Substitutions in a nanobody against an HNH nuclease domain-containing protein

The target is an HNH nuclease domain-containing protein from the Telluria group, or possibly one domain of it.

Target sequence: MYAAALSNYQKYLQALDSSRDAKPDEYGPHQKEVAKIEAESSGPFDPKGQEDARARVLREVVRRRGQQKFRKALIGAYDGRCAITGCSVIPLLEAAHITPYMGPETNAITNGLLLRADLHTLWDLGLIAVEPRTRTVWVSPEVSDPTYQGLSGASLMLPLDLAQWPSIAALEQQWSLAHTKPARG

Starting nanobody, numbered sequentially along the chain, as is the target: QVKLEESGGGLVQAGGSLRLSCAASERISSISQMAWFRQAPGAEREFVAVIRWGSGNTYYADSVKGRFTISRDNAKVTVYLQMNNLKREDTAVYFCAVANGYYDPVDLSNYAYWGQGTQVTVSS

Predicted structure:
Amino acid sequence: MYAAALSNYQKYLQALDSSRDAKPDEYGPHQKEVAKIEAESSGPFDPKGQEDARARVLREVVRRRGQQKFRKALIGAYDGRCAITGCSVIPLLEAAHITPYMGPETNAITNGLLLRADLHTLWDLGLIAVEPRTRTVWVSPEVSDPTYQGLSGASLMLPLDLAQWPSIAALEQQWSLAHTKPARG
Amino acid sequence: QVKLEESGGGLVQAGGSLRLSCAASERISSISQMAWFRQAPGAEREFVAVIRWGSGNTYYADSVKGRFTISRDNAKVTVYLQMNNLKREDTAVYFCAVANGYYDPVDLSNYAYWGQGTQVTVSS
């Protein structure tokens, strides 16, 4: 068995792998976690190998403003309620992307759902989805807790404006991902 | 049980205006949206307008957009339909409806309570 230093290195590599699999807009906390670990690892700074810090900050500011607009639009479209549970506690609600597509269209209302934070996490993990034709909630059997299993079969709540309804194509794409990838063990 | 009382219907000349009202007469444990539907003689009941009770967001059928305005009075638990520039094809019985869910607003099956209707007749 190896020393504790080797075990800490393995934990660092695990955290880095999780961050590399996440897209920046969808997993902001992962970016912060990776940046924290890299700063703590203390290597010699190489300015030639580093992206311009101002360009990185500008990209983060633009991303935050886009996320704020996206959240505001979804709160309006879904009347301030979780699309799955009807929960109206605004601080608990998050703007979830149906599919994690990088680019200007990723913040379209039709690629978004307003979700309670815990359901947003399950969505991104592929452990909850919406059947595209019936718009009914599916919860993976691997989520054994009956609090979440009880949501299975519920009808999705929809905006009044049909033009703001979830894209069927986006729901199909997320549905396929949820049903072809095993939940993490 | 929730009872809905419509008023404000009547006979009006083309180009004229009417204002319909619908009041809930008893306790409503939750209202998600209130809507107006209408039914012309020999036709299917059709969607006119809806308002989401909490947010005040509205949606209109294309045939009335720009001419009709739905609004609400939270204190009186009352919804209104201001109908301007009325046309002969607006002649119908107008029904008020209440839903307790956030589903497709034009689907009649999503509305749990209905009023008796009020007649609107537009003469030439």

Every structure and outcome here is a computational prediction, with nothing measured in the laboratory.

1. The first mutant carries A112D, at a CDR3 alanine that has no steady contact with the target. Is its predicted binding an improvement or a regression over the starting design? A regression, and the complex can no longer be modelled with confidence. No direct contact explains this, though a new charge may disturb how CDR3 sits against the rest of the nanobody.

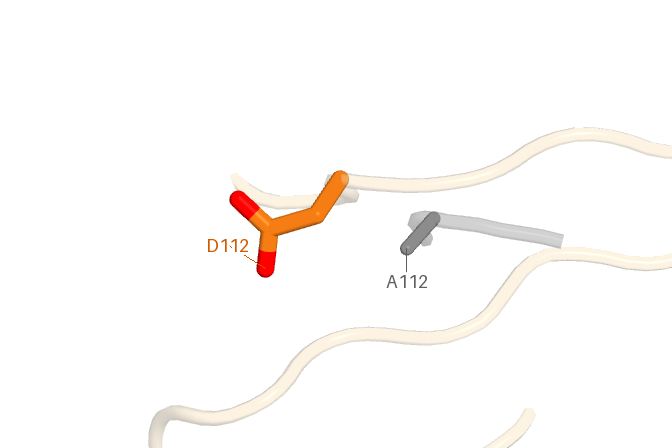
Close-up of A112D, with the old side chain gray and the new one orange; target residues, blue in these views, are too distant to appear here. Each close-up shows one of several predicted models, with close polar atoms joined by dashes; the text goes by what most predictions agree on, which may be fewer bonds.

2. Y103H and D104P change neighbours in CDR3, where Y103 rests against the target's S155 and D104 against its W165. How does predicted affinity respond? It falls sharply, and the nanobody's placement becomes uncertain. Histidine offers a smaller ring and proline restricts the backbone, so either could unsettle this stretch of loop.

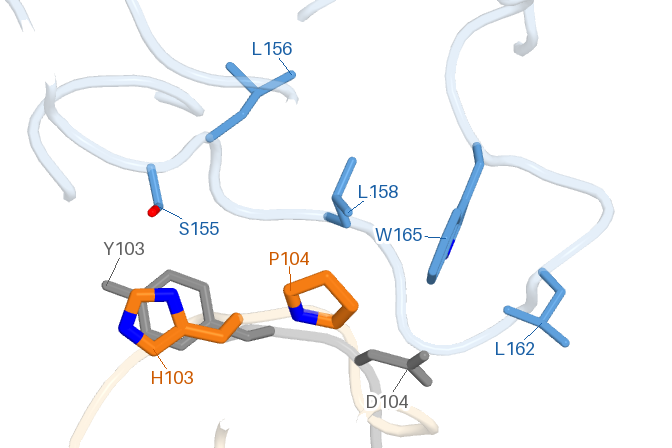
Y103H and D104P, with target residues S155, L156, L158, L162 and W165.

3. R52Y and N57K lie in CDR2. R52 forms a salt bridge with the target's D79, hydrogen-bonds to its L158 backbone and lies against D79 and L160, while N57 hydrogen-bonds to the target's D79 and G76 backbone. Is complex formation predicted to be favoured or disfavoured? Strongly disfavoured, with no reliable binding arrangement. Tyrosine cannot make the salt bridge, and a lysine nearby apparently does not compensate, though the two effects cannot be separated.

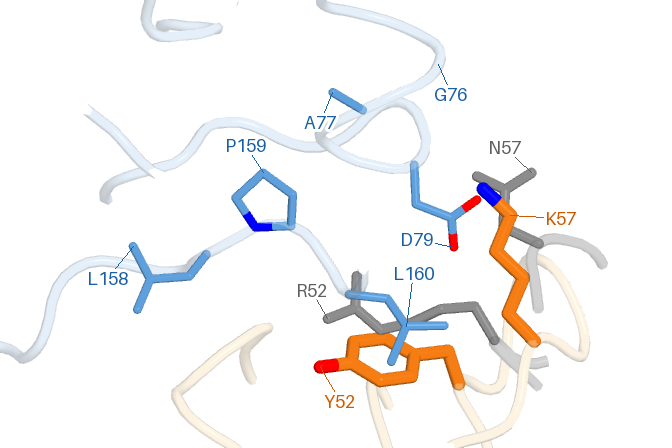
R52Y and N57K, with target residues G76, D79, L158 and L160.

4. I31G in CDR1 comes with L108P in CDR3, and neither original residue touches the target consistently. Would the pair be expected to mature affinity? Yes, by a large margin, and this mutant becomes the running best. G31 only grazes the target's R81, and P108 makes no lasting contact. Elsewhere, the nanobody's S30 gains a hydrogen bond to R81 and its Y103 reaches the target's M157. CDR2 gives up the V50 contact with L160, the R52 packing against D79 and the S55 hydrogen bond to D79. The gain probably comes from the loops settling differently, but neither substitution can claim it alone.

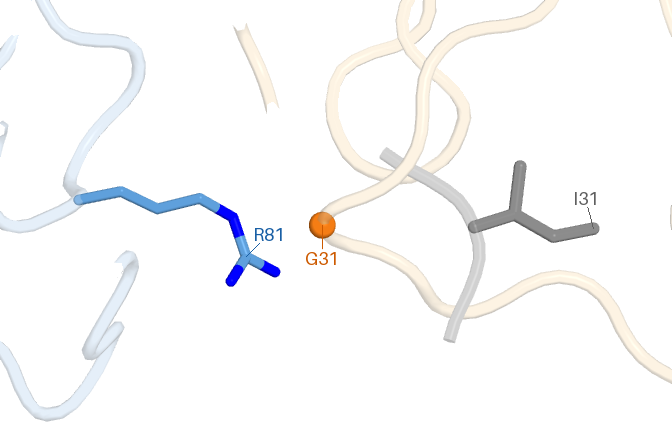
I31G near target residue R81, with the earlier nanobody superimposed on the mutant's pose.

5. Y102V replaces a CDR3 tyrosine that now lies against the target's D79 and R81 and shares a backbone-to-backbone hydrogen bond with its L158. Can anyone say whether this improves predicted affinity? No, affinity drops steeply in the prediction, and no dependable complex emerges. Valine could still make the backbone bond in principle, so the likely loss is the broad ring that covers D79 and R81.

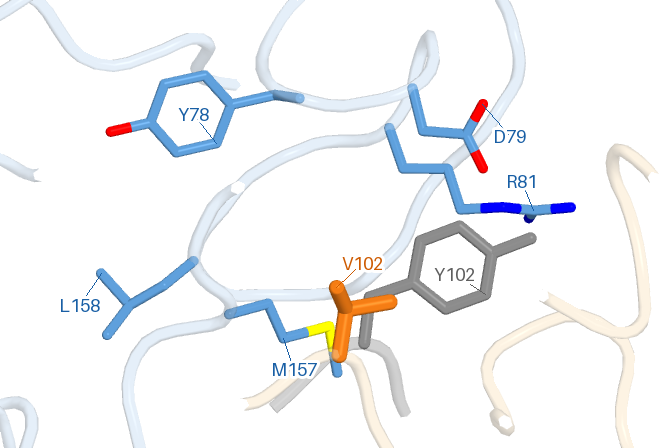
Y102V, with target residues Y78, D79, R81, M157 and L158.

6. Suppose we introduce R52N, replacing the CDR2 arginine that pairs with the target's D79, hydrogen-bonds to its L158 backbone and leans on L160. What happens to predicted binding? It decreases greatly, and the model cannot settle on a complex. This time the position is tested alone. Asparagine can donate hydrogen bonds, but it probably lacks the reach and charge needed to tie D79 and L158 together.

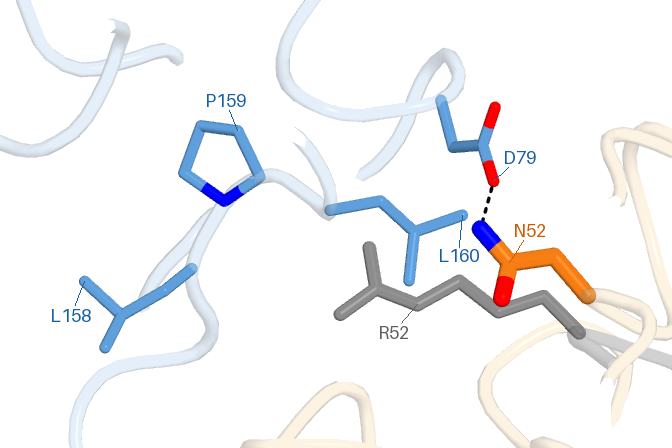
R52N, with target residues D79, L158, P159 and L160.

7. S30F and Y103R replace the CDR1 serine that hydrogen-bonds to the target's R81 and the CDR3 tyrosine that covers its S155 and M157. Is predicted binding an improvement or a regression over the running best? A severe regression, leaving the binding mode in doubt. Phenylalanine has no hydroxyl to offer R81, and arginine puts a flexible, charged chain where a flat ring met methionine. Either could be responsible.

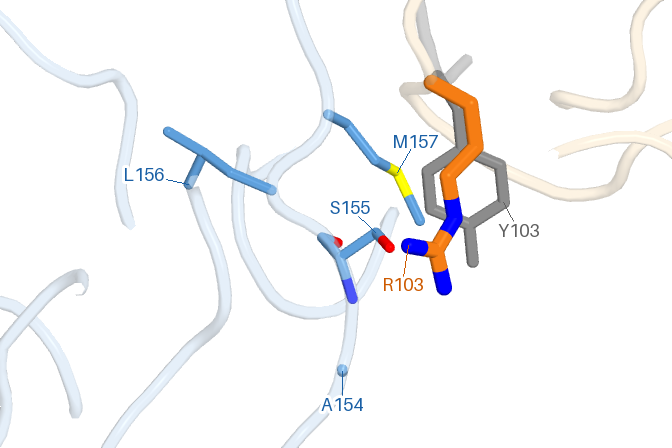
Y103R superimposed on the earlier design's pose, with target residues A154, S155, L156 and M157.

8. Now R52N is paired with Y103L. The arginine engages the target's D79, L158 and L160, and the tyrosine its S155 and M157. How would you describe the change in predicted affinity? It falls a long way, again without a trustworthy complex. R52N did as much by itself, so we learn only that leucine at 103 does not rescue it.

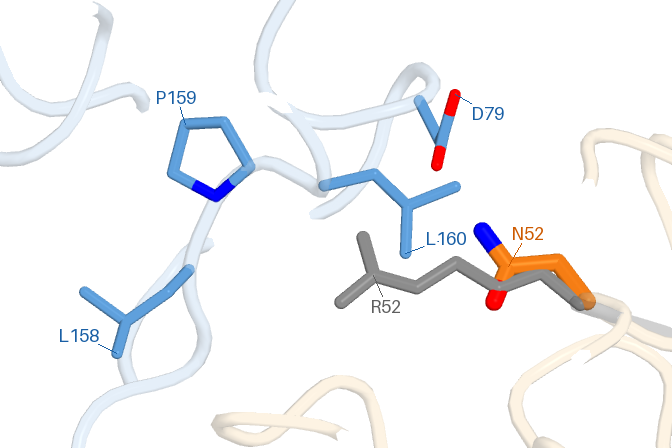
R52N superimposed on the earlier design's pose, with target residues D79, L158, P159 and L160.

9. V106L lengthens a CDR3 side chain that has no regular contact with the target. Does the prediction favour or disfavour complex formation? It favours it, and the running best now includes L106. The leucine makes no steady contact either, so the contacts leave the gain unexplained. It may suit the loop's shape better than valine, which branches close to the backbone.

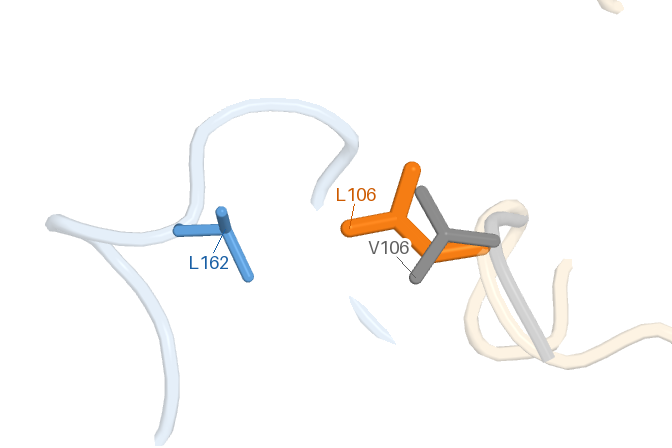
V106L, with target residue L162.

10. S30T and Y102D alter the serine that hydrogen-bonds to the target's R81 and the tyrosine that spans its D79 and R81 while bonding to the L158 backbone. Is this an affinity-maturing change in the prediction? No, it erodes predicted affinity badly, and the docking becomes unreliable. Threonine keeps a hydroxyl, so suspicion falls on the aspartate, which removes the ring and brings negative charge near D79.

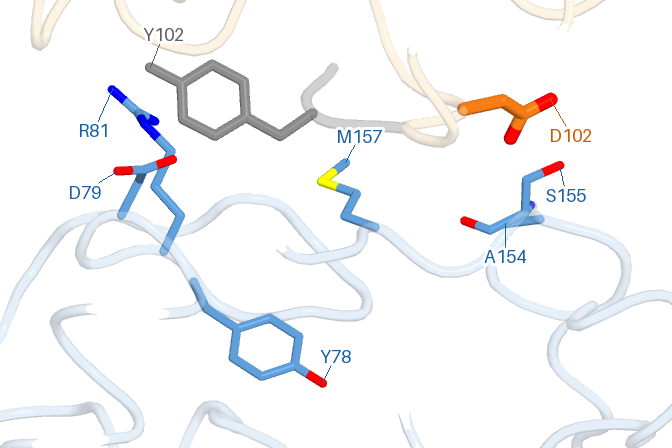
Y102D superimposed on the earlier design's pose, with target residues Y78, D79, R81 and M157.

11. Y59A shortens a CDR2 tyrosine that rests on the target's L160, and N110S shortens a CDR3 asparagine that brushes its S155. Could you tell me whether predicted affinity improves? Yes, it improves, and both substitutions join the running best. A59 still touches L160, while S110 has no steady partner. The nanobody's S55 regains its hydrogen bond to the target's D79, and L106 now meets L162, a helix residue of the target. Less bulk may let the surfaces fit more closely, though we cannot tell which substitution matters.

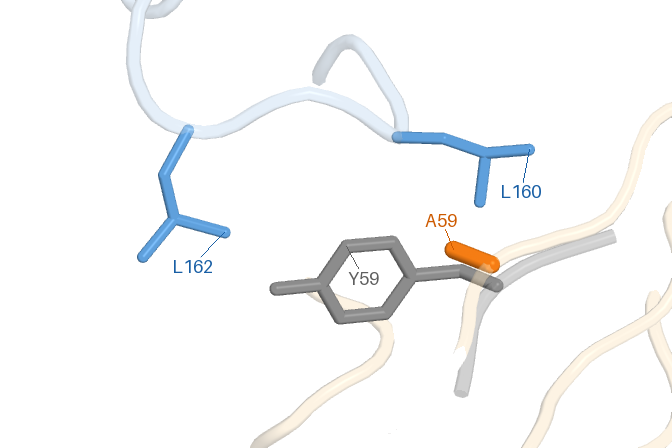
Y59A, with target residues L160 and L162.

12. Say we introduce T58D and Y102Q. T58 in CDR2 only skims the target's L160, while Y102 covers its D79 and R81 and bonds to the L158 backbone. What is binding expected to do? It decreases. D58 still skims L160 and Q102 keeps the backbone bond, but the packing against D79 and R81 is gone, and the nanobody's S55 loses its hold on D79. This fits the idea that the ring matters beyond the backbone bond, although D58 may contribute.

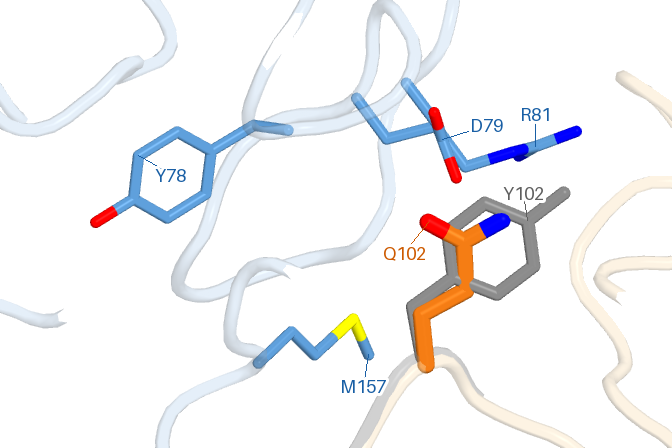
Y102Q, with target residues Y78, D79, R81 and M157.

13. S55Y and Y102K both replace residues that touch the target's D79. S55 in CDR2 hydrogen-bonds to it, and Y102 lies across it and R81 while bonding to the L158 backbone. Is this mutant predicted to be an improvement or a regression? A large regression, with no credible placement on the target. Tyrosine may be too big for the serine's spot, and lysine loses the ring while bringing positive charge near R81.

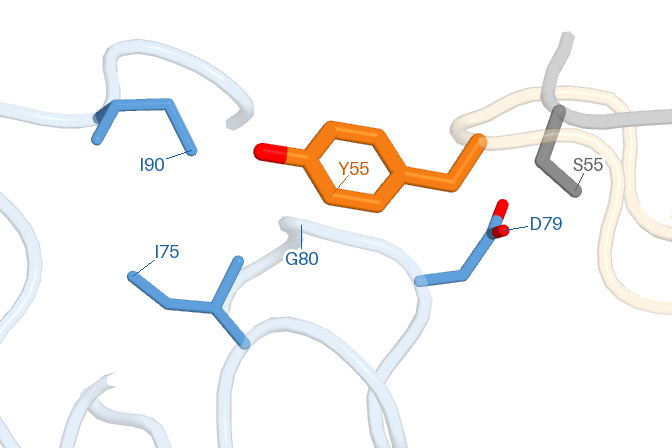
S55Y, with target residues I75, D79, G80 and I90.

14. G31V adds a side chain to the CDR1 glycine that grazes the target's R81, and L106A trims the leucine that touches its L162. Which way does predicted affinity move? It falls heavily. Neither new residue holds a steady contact, and the nanobody's S30 loses its hydrogen bond to R81, although Y102 picks up the target's M157. That bond appeared when I31 became glycine and vanishes with valine, which suggests that a branched side chain at 31 misplaces CDR1. Both comparisons involve a second substitution, however.

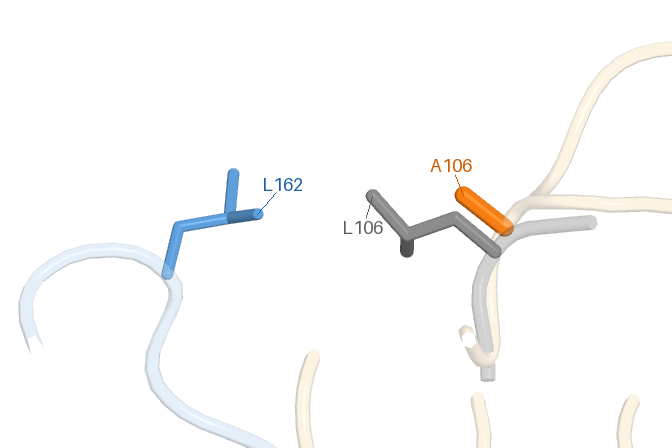
L106A, with target residue L162.

15. D104M and P105L change the CDR3 residues that sit against the target's W165 and L160, respectively. Is the modelled complex favoured or disfavoured? Heavily disfavoured, and its geometry becomes uncertain. Hydrophobic side chains might seem to suit such partners, but the aspartate and proline probably also hold the loop in shape.

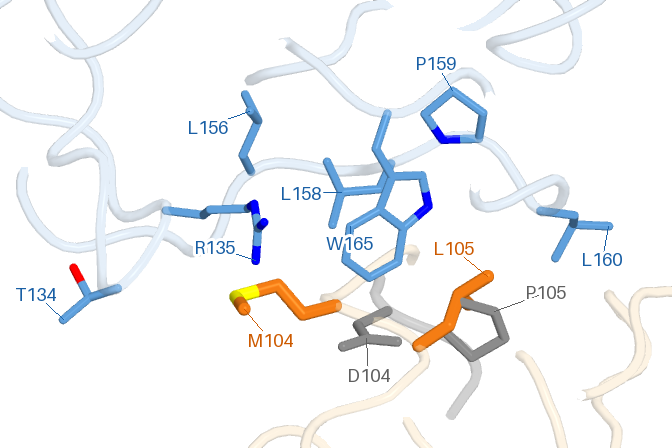
D104M and P105L, with target residues L156, L158, P159, L160 and W165.

16. G101A and Y103R fall in CDR3, where G101 lightly touches the target's M157 and Y103 lies over S155 and M157. Should we expect them to mature affinity? No, predicted affinity erodes markedly. A101 now presses against M157, and R103 touches S155 and hydrogen-bonds to its backbone but leaves M157. New contacts evidently need not bring a gain. The ring may be the better partner for methionine, or the loop may need glycine's freedom.

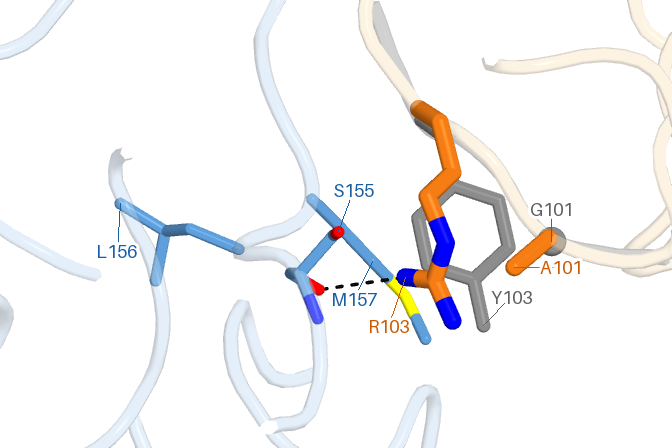
G101A and Y103R, with target residues S155, L156 and M157.

17. Y103E and D104Y roughly exchange the places of a ring and an acid, where Y103 meets the target's S155 and M157 and D104 meets W165. Would anyone expect affinity to improve? It does not; predicted affinity drops a great deal, and no convincing complex is found. Glutamate is probably a poor neighbour for M157, and tyrosine may crowd W165, but their shares are unknown.

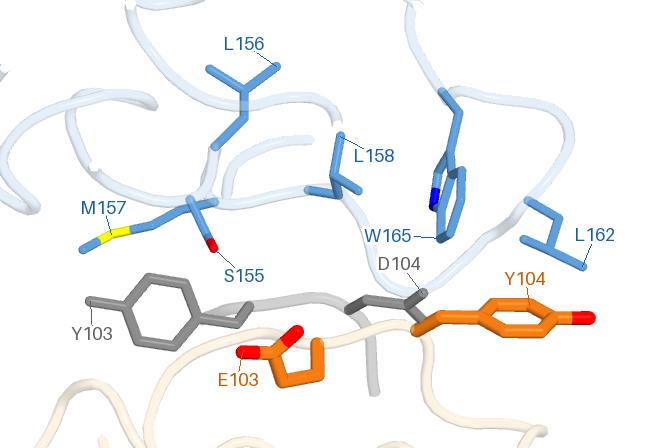
Y103E and D104Y, with target residues S155, M157, L158, L162 and W165.

18. Suppose we make S30T and L106S, where S30 hydrogen-bonds to the target's R81 and L106 touches its L162. What becomes of predicted binding? It stays about where it was, and the running best is kept. T30 preserves the bond to R81 and adds one through its own backbone, while S106 lets go of L162. Both substitutions may be mild, or a gain may offset a loss. Either reading points toward Y102D as the trouble in mutant 10 and G31V in mutant 14.

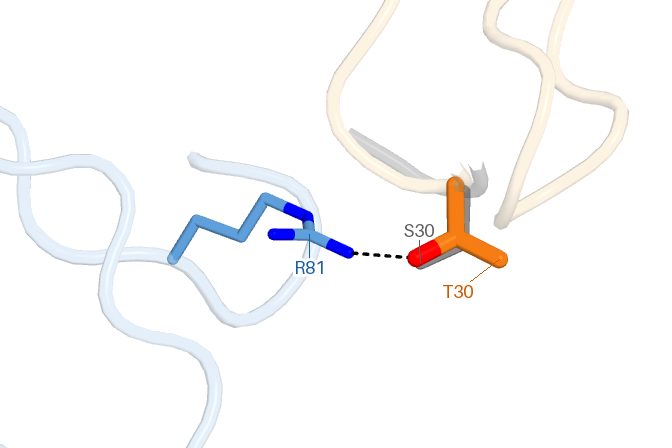
S30T, with target residue R81.

The best design overall is mutant 11, which carries I31G, Y59A, V106L, L108P and N110S. Its interface is modelled with confidence, and it is predicted to bind far better than the starting nanobody.

Final sequence: QVKLEESGGGLVQAGGSLRLSCAASERISSGSQMAWFRQAPGAEREFVAVIRWGSGNTAYADSVKGRFTISRDNAKVTVYLQMNNLKREDTAVYFCAVANGYYDPLDPSSYAYWGQGTQVTVSS

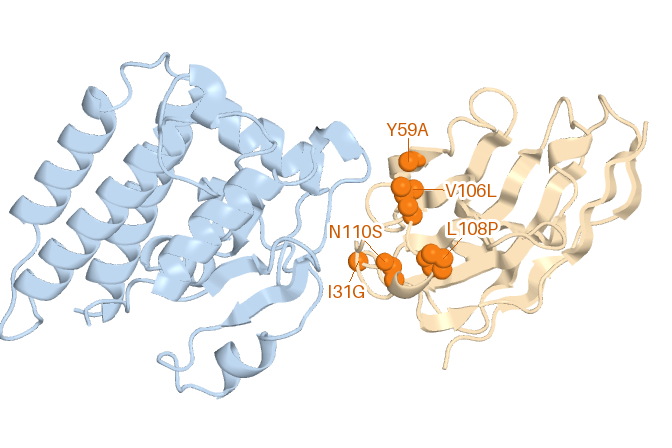
The whole final complex, with the target pale blue, the nanobody pale orange and the side chains that differ from the start as orange spheres.

What does this target want from a binder? The predictions favour one that holds its loop residues D79 and R81 together with the stretch from S155 to W165. At D79 they favour the long, positive R52, which also reaches the L158 backbone, supported by the small hydrogen-bonding side chains of S55 and N57. At R81 they favour a hydroxyl at binder position 30, serine or probably threonine, with glycine beside it at 31.

In CDR3 they favour tyrosine at 102, covering D79 and R81 while its backbone pairs with L158. R52 and Y102 have the firmest support, because each was replaced alone. The case for Y103 over S155 and M157, D104 beside W165 and P105 against L160 rests on paired substitutions, all of them unfavourable. Alanine at 59 is enough to touch L160, and leucine beats valine at 106, though its contact with L162 may be dispensable.

The predictions argue against shortening or neutralising R52, removing the ring at 102, reworking positions 103 to 105 and placing aspartate at 112, and more tentatively against bulk at 30, 31 or 55. The predicted gains come from leaving the central contacts in place and adjusting the residues around them.